The target is a hemerythrin-like domain-containing protein from Archangiaceae.

Target sequence: MSTPSTPPRYDFYSPIHKGLRRTMSRLLERMGSANFADAAQSSAILGELRVLLEACSHHIKHENTFIHPTIEERLKGASSKTAQEHEGHRKELAELQHQADALQQAPEQARPALAHTLYLSFSRFVGENLAHMAEEEQELMGKLHAHFSDAELMAMEGKILSTIAPDLMMTFMTMMIPAMNRDERAAVLGGMKQAAPPEAFNAVLQVAARPNLDTADWQDLTRKLGVSA

Starting nanobody, numbered sequentially along the chain: QVQLQESGGGLVQAGGSLRVSCAASGRTAGRYIRAWFRQAPGKEREFLAAMRFFGSTEYGDSVRGRFTISRDYAKNSVDLQLDGLRPEDTAVYYCAAVHIFTKDFKPSDVEYWGQGTQVTVSS

Predicted starting complex, target first:
Amino acid sequence: MSTPSTPPRYDFYSPIHKGLRRTMSRLLERMGSANFADAAQSSAILGELRVLLEACSHHIKHENTFIHPTIEERLKGASSKTAQEHEGHRKELAELQHQADALQQAPEQARPALAHTLYLSFSRFVGENLAHMAEEEQELMGKLHAHFSDAELMAMEGKILSTIAPDLMMTFMTMMIPAMNRDERAAVLGGMKQAAPPEAFNAVLQVAARPNLDTADWQDLTRKLGVSA
Amino acid sequence: QVQLQESGGGLVQAGGSLRVSCAASGRTAGRYIRAWFRQAPGKEREFLAAMRFFGSTEYGDSVRGRFTISRDYAKNSVDLQLDGLRPEDTAVYYCAAVHIFTKDFKPSDVEYWGQGTQVTVSS
């Protein structure tokens, strides 16, 4: 697909939502096929789940703290449904964490039943979040494009970015980079190459990009960024 | 699904130096930071040092400026330089993968352990 002649409107939902969708979907698949009586498989999946649940919790907090209030100042009521859905998701995140902890501590014989319960709870959470994220991108982002300039949208995201702890930023980048297409990766990492300290840019490239891209995608990215393959 | 491989242990005289390395494979990126622990005979595993994703480091209380953690992206390794070694530093040195949201570096927080590499310091 060729590059558009007119740049699209700024979209701060799509990259992080692509990352969350990919991570949720892949983890749901792995839970379904795992043998949770096996302690090593259990620990691996539960460890990844905890990272995802924490990332989701921070993502909800970022939207509630930095995006929704700015929307409501100009478009009263526009983020109400999304904010209400976040309350339900926060409760589900707490329940998933509780179930994960119970499973981690369970004797071998009890793990399959607890794992099935967790799998169904997580499946429900994923379904609700996929619908929620689609609504944010289709409905709320559309309202934002109609009422905010790209500069204003970038400023909203800038406030979020300024608050993200370094390790959490790496976690988000690790989720986002393999979930984006080649042009999106080049845009995001190209911007970082220009704006961030060289050490920080290299850390993202080596930790988040290189291990998570296949050879062809990695080569495409390094070529577009003008860095060594 | 993470595998950790230590290397670089051995026998050294008091006052000497060694460098231990921890190479990782598997799904570590964005999920696990690497840390070093050690276990002396009859003791619990003790936290020595950790390397976070953007290069910040943490050291255990027993490290008195003698140990230095570093990383090598090409080898995907996190290394610990052991300087000024003493007989009480004799231990098995373990690489660990620790969940990124860990506040403390206790052995119970470690998700994956390496096999360990023996460091023996003679007087």

All structures and effects on binding below are estimates from structure prediction, and none was measured.

## Position 56

The first variant replaced S with R at binder position 56, in CDR2, where the serine made no consistent target contact. Predicted affinity was essentially unchanged, so the starting design remained the reference. The arginine lay against target P166 and formed a salt bridge with D167. Binder R52 already paired with that aspartate, so a second positive charge may have added little.

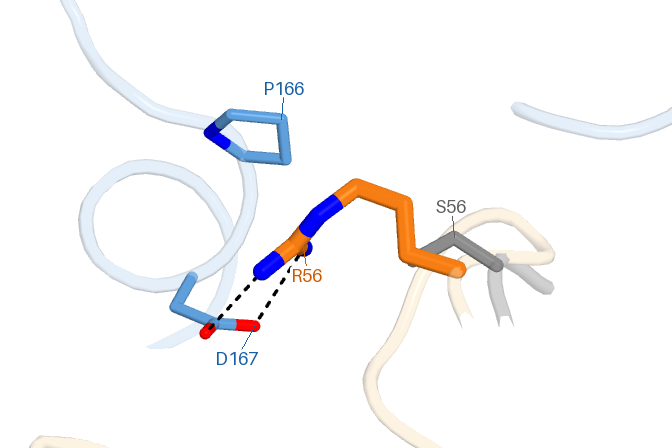
S to R at position 56 beside target P166 and D167, with the old side chain gray, the new one orange and target residues blue. Here and below, any dashes link polar atoms that lie close in one sampled model; the discussion ignores those that don't recur across predictions.

## Position 52

Next came R to K at position 52, whose arginine rested on target D167 and paired with its charge. This was a far poorer predicted binder, and it could not be placed reliably on the target. Lysine keeps the charge but lacks arginine's flat, branched tip, which can donate hydrogen bonds in several directions. That geometry probably mattered here.

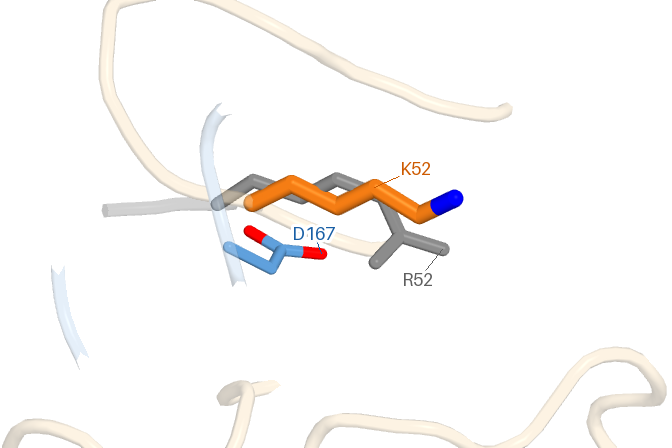
R to K at position 52, with target D167.

## Positions 31 and 101

This variant combined R to K at position 31 (CDR1) with F to K at position 101 (CDR3). R31 had touched target V51 and formed a salt bridge with E48, while F101 lay against V51, E54 and L168. Predicted affinity decreased sharply, and no dependable binding arrangement emerged. A charge beside valine and leucine could be costly, but the effects of the replacements could not be separated.

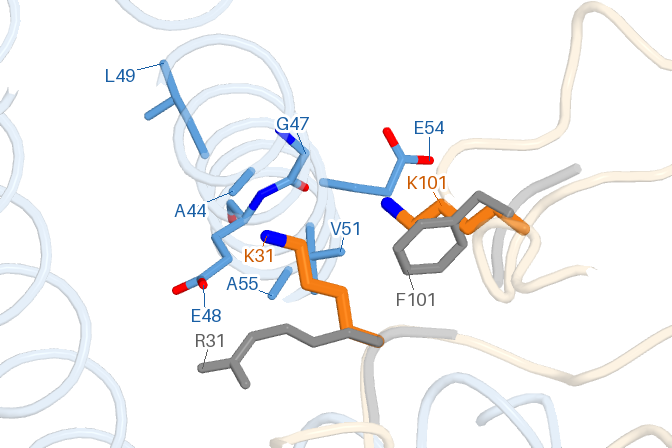
Lysines at positions 31 and 101, overlaid on the reference pose near target E48, V51 and E54.

## Position 53

In CDR2, F became I at position 53. The phenylalanine had contacted target D167, M170 and V207, and its backbone was hydrogen-bonded to D167. The variant ranked far lower, with its position on the target uncertain. Isoleucine is also hydrophobic, but it is shorter and branches near the backbone, so it probably could not cover this surface as a ring did.

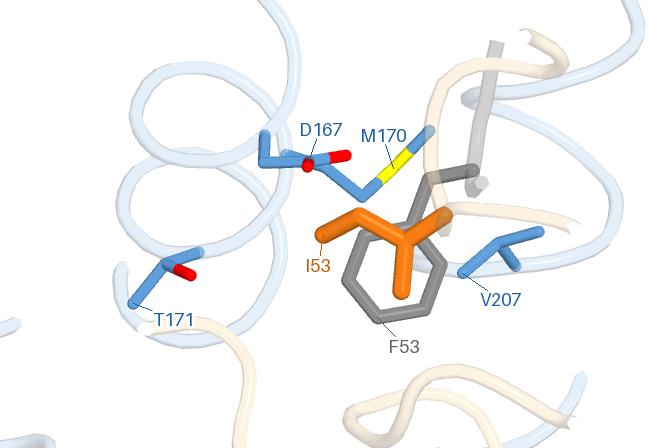
F to I at position 53, overlaid on the reference pose with target D167, M170 and V207.

## Position 112

The replacement Y to H at position 112 altered a CDR3 residue that only grazed target A44. It was expected to reduce affinity, and the modelled complex became unreliable. So faint a contact does not explain the loss, though the tyrosine may have supported the loop's shape.

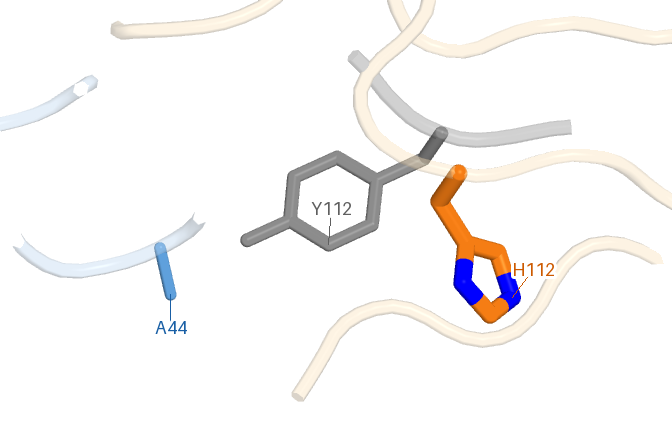
Y to H at position 112, with target A44.

## Positions 101 and 111

Here F to M at position 101 accompanied E to R at position 111. F101 had rested on target V51, E54 and L168, whereas E111 only brushed S43. The result was a much poorer predicted binder with no well-defined placement. Either the loss of the rigid ring or the charge reversal could have been responsible.

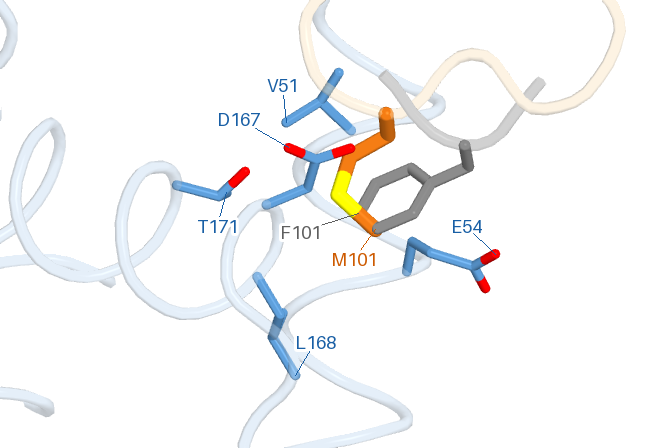
F to M at position 101, near target V51, E54 and L168.

## Position 54

This variant changed F to L at position 54, in CDR2. The ring had nestled among target P166, M169, M170, A200, A203 and V204. Predicted affinity fell steeply, leaving no trustworthy model of the interface. Leucine suits such nonpolar neighbors chemically, but it probably filled the pocket less completely.

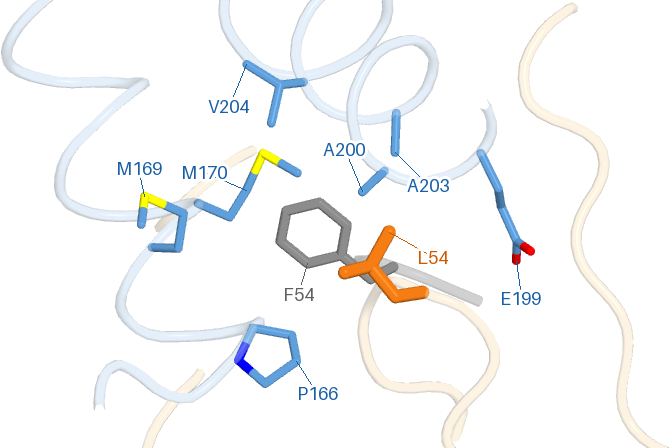
F to L at position 54, among target P166, M169, M170, A200, A203 and V204.

## Position 29

In CDR1, A became L at position 29, where the alanine had touched target V207. The variant ranked far below the reference and could not be positioned with confidence. A larger nonpolar group beside a valine is chemically reasonable, and the contacts offered no explanation.

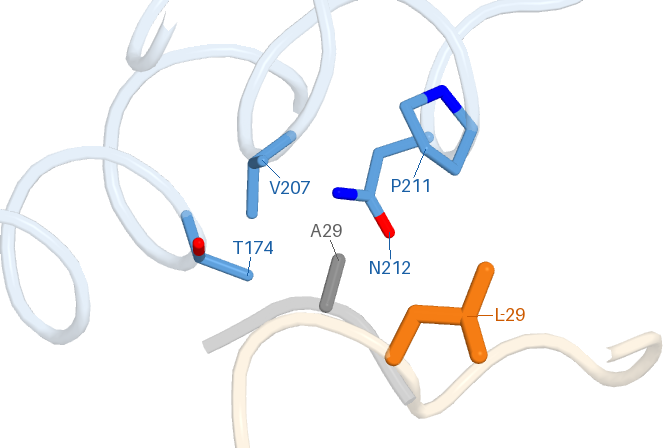
A to L at position 29, near target V207 and P211.

## Positions 30 and 111

The next variant paired G to R at position 30 with E to D at position 111. The G30 backbone had made a hydrogen bond to target T171, and E111 had only skimmed S43. Predicted affinity decreased greatly, and the binding mode was unresolved. Glycine lets a backbone approach closely, which arginine might have prevented, although neither replacement was tested alone.

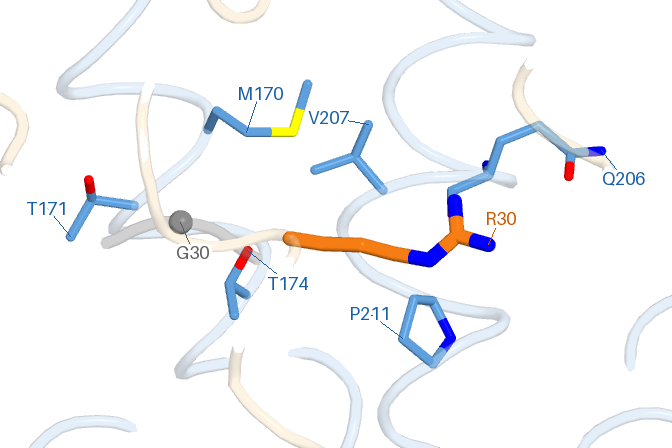
G to R at position 30, overlaid on the reference pose near target T171, T174 and V207.

## Position 27

At CDR1 position 27, R became Y. The arginine had formed a salt bridge with target E48 but also sat close to the target's own R26 and R30. This was a better predicted binder and became the reference. The tyrosine made no lasting target contact, so the gain probably came from removing repulsion between positive charges. A salt bridge has to be weighed against the other charges around it.

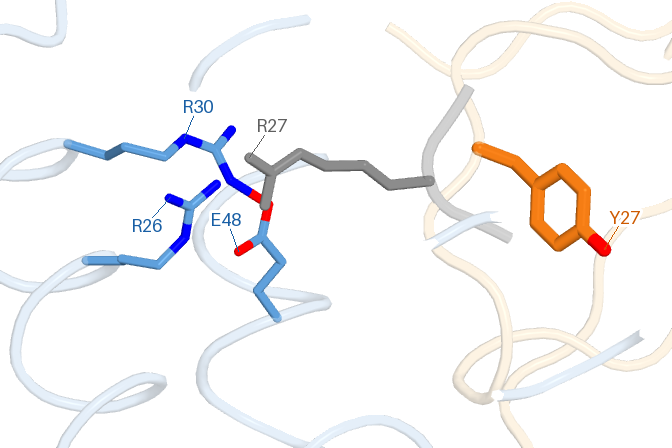
R to Y at position 27, with target R26, R30 and E48.

## Position 54 again

With Y27 in place, F became W at position 54, in the pocket lined by target P166, M169, M170, A200, A203 and V204. The variant ranked lower and was set aside. Tryptophan kept those neighbors and reached E199, to which the binder's G55 backbone now hydrogen-bonded. However, the backbone bond from binder F53 to target D167 disappeared, as did the contacts of binder A29 with P211 and binder I100 with T171. The larger ring seems to have shifted the nanobody. Together with the leucine result, this suggested a pocket sized for phenylalanine.

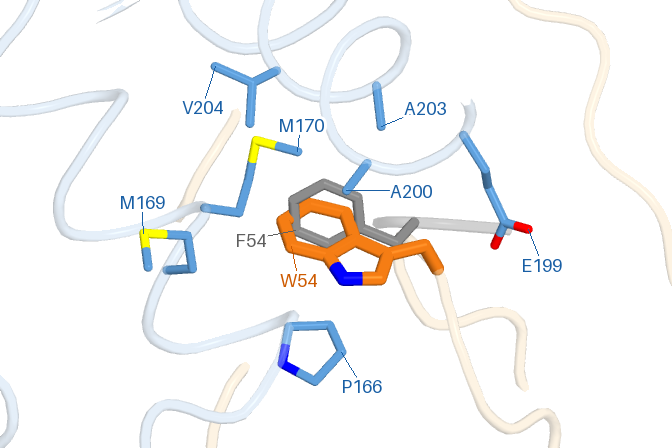
F to W at position 54, among target P166, M169, M170, E199, A200, A203 and V204.

## Positions 29 and 111

This variant combined A to L at position 29 with E to D at position 111. In the reference, A29 touched target V207 and P211, and E111 was hydrogen-bonded to S43. Predicted affinity stayed about level, so neither replacement was kept. L29 retained the alanine's partners, while the shorter D111 no longer held a contact. Leucine had fared badly in the starting design, so its effect apparently depended on the surrounding sequence.

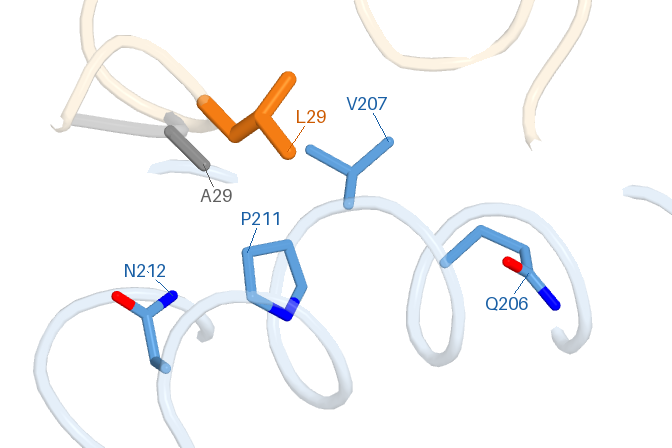
A to L at position 29, with target Q206, V207, P211 and N212.

## Position 100

In CDR3, I became V at position 100, where the isoleucine had leaned on target T171. The variant ranked about equally, and the reference stood. Valine touched D167 instead, while binder F101 picked up T171, possibly compensating for the shorter side chain.

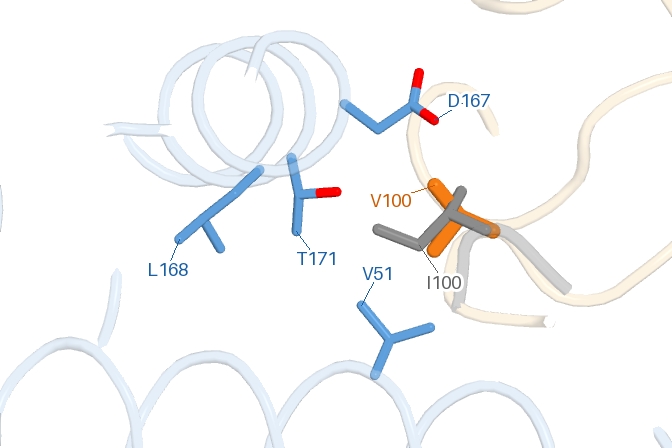
I to V at position 100, near target D167 and T171.

## Position 99

The replacement H to Q at position 99 changed a CDR3 residue in marginal contact with target G47, R50 and V51. It was expected to enhance affinity and was carried forward. Glutamine had no persistent partner, but binder I100 now reached V51 and F101 reached T171. Meanwhile, binder G30 and F53 lost their backbone bonds to the target, and R52 no longer lay snugly against D167. The loop may have settled more comfortably, but these mixed changes gave no clear explanation.

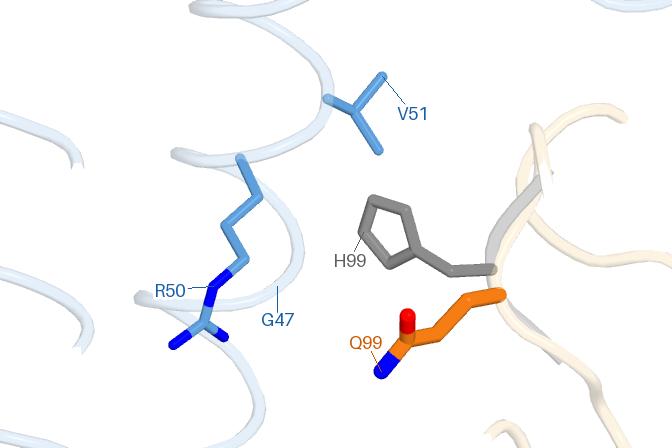
H to Q at position 99, with target G47, R50 and V51.

## Positions 31 and 53

Here R to T at position 31 came with F to Y at position 53. R31 had lain against target E48 in a salt bridge, and F53 had touched D167 and M170. Predicted affinity increased, making this the reference. T31 contacted V51, and Y53 covered M170 and V207. Binder T28 now hydrogen-bonded to E48, the G30 backbone regained T171, and I100 moved from V51 and T171 to D167. The compact threonine may have let CDR1 sit closer while tyrosine preserved an aromatic surface, but neither could be credited alone.

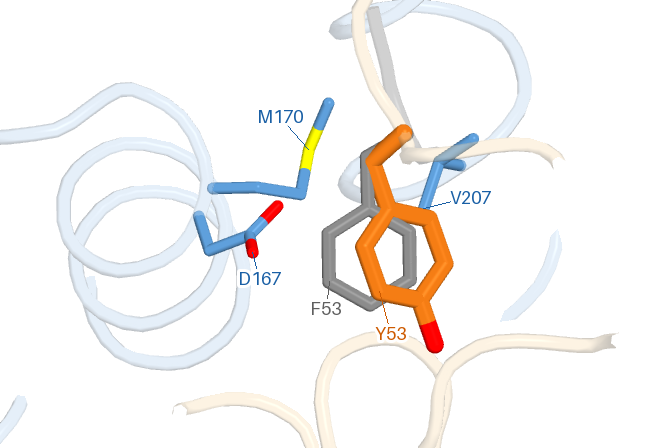
F to Y at position 53, with target D167, M170 and V207.

## Position 28

In CDR1, T became L at position 28, whose hydroxyl had been hydrogen-bonded to target E48. This was a poorer predicted binder and was not kept. Leucine found no stable partner. Binder Y27 gained contacts with T174, P211 and N212, but T31 lost V51 and Y112 lost its hydrogen bond to S43. Removing a polar partner for the glutamate probably unsettled this part of the interface.

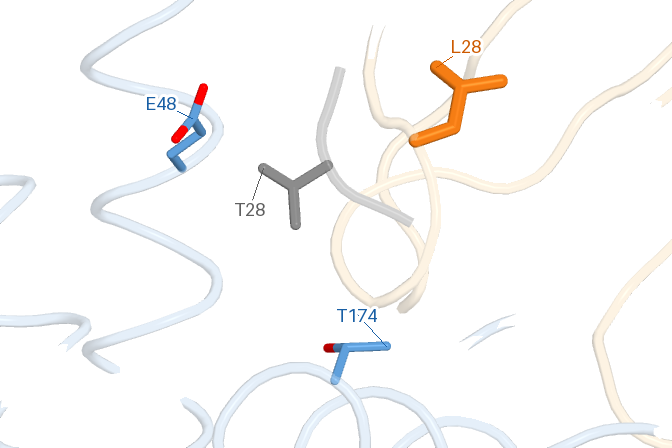
T to L at position 28, with target E48 and T174.

## What the predictions favored

The best design carried R to Y at position 27, R to T at 31, F to Y at 53 and H to Q at 99. It ranked far above the start, with a confidently predicted interface.

Final sequence: QVQLQESGGGLVQAGGSLRVSCAASGYTAGTYIRAWFRQAPGKEREFLAAMRYFGSTEYGDSVRGRFTISRDYAKNSVDLQLDGLRPEDTAVYYCAAVQIFTKDFKPSDVEYWGQGTQVTVSS

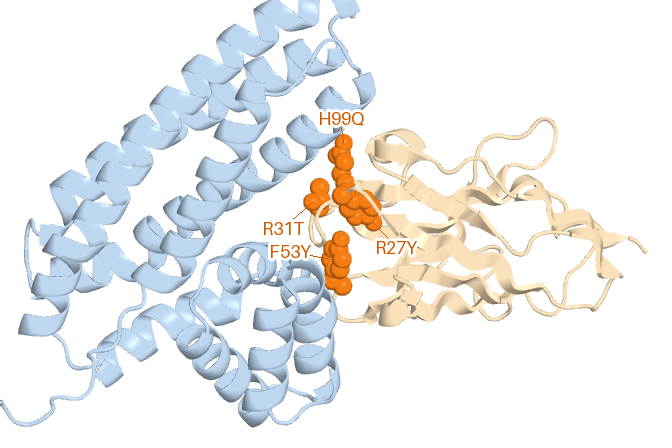
The final complex, with the target pale blue, the binder pale orange and side chains that differ from the start as orange spheres.

In CDR2, the predictions favored phenylalanine at 54 in the nonpolar pocket around target M169, M170 and V204, an aromatic ring at 53 over M170 and V207, and arginine at 52 opposite D167. In CDR1, they favored a hydrogen-bonding side chain at 28 for target E48, with compact residues at 29 to 31 against V207, T171 and V51. In CDR3, they favored glutamine at 99 and tyrosine at 112 near target S43. Binder F101, against target L168 and T171, also looked worth keeping, although it was never replaced alone.

The predictions argued against positive charge near target R26 and R30, lysine at binder position 52, and smaller aliphatic substitutes for the CDR2 rings. Extra contacts, whether from R56 or the bulkier W54, were not enough to raise predicted affinity.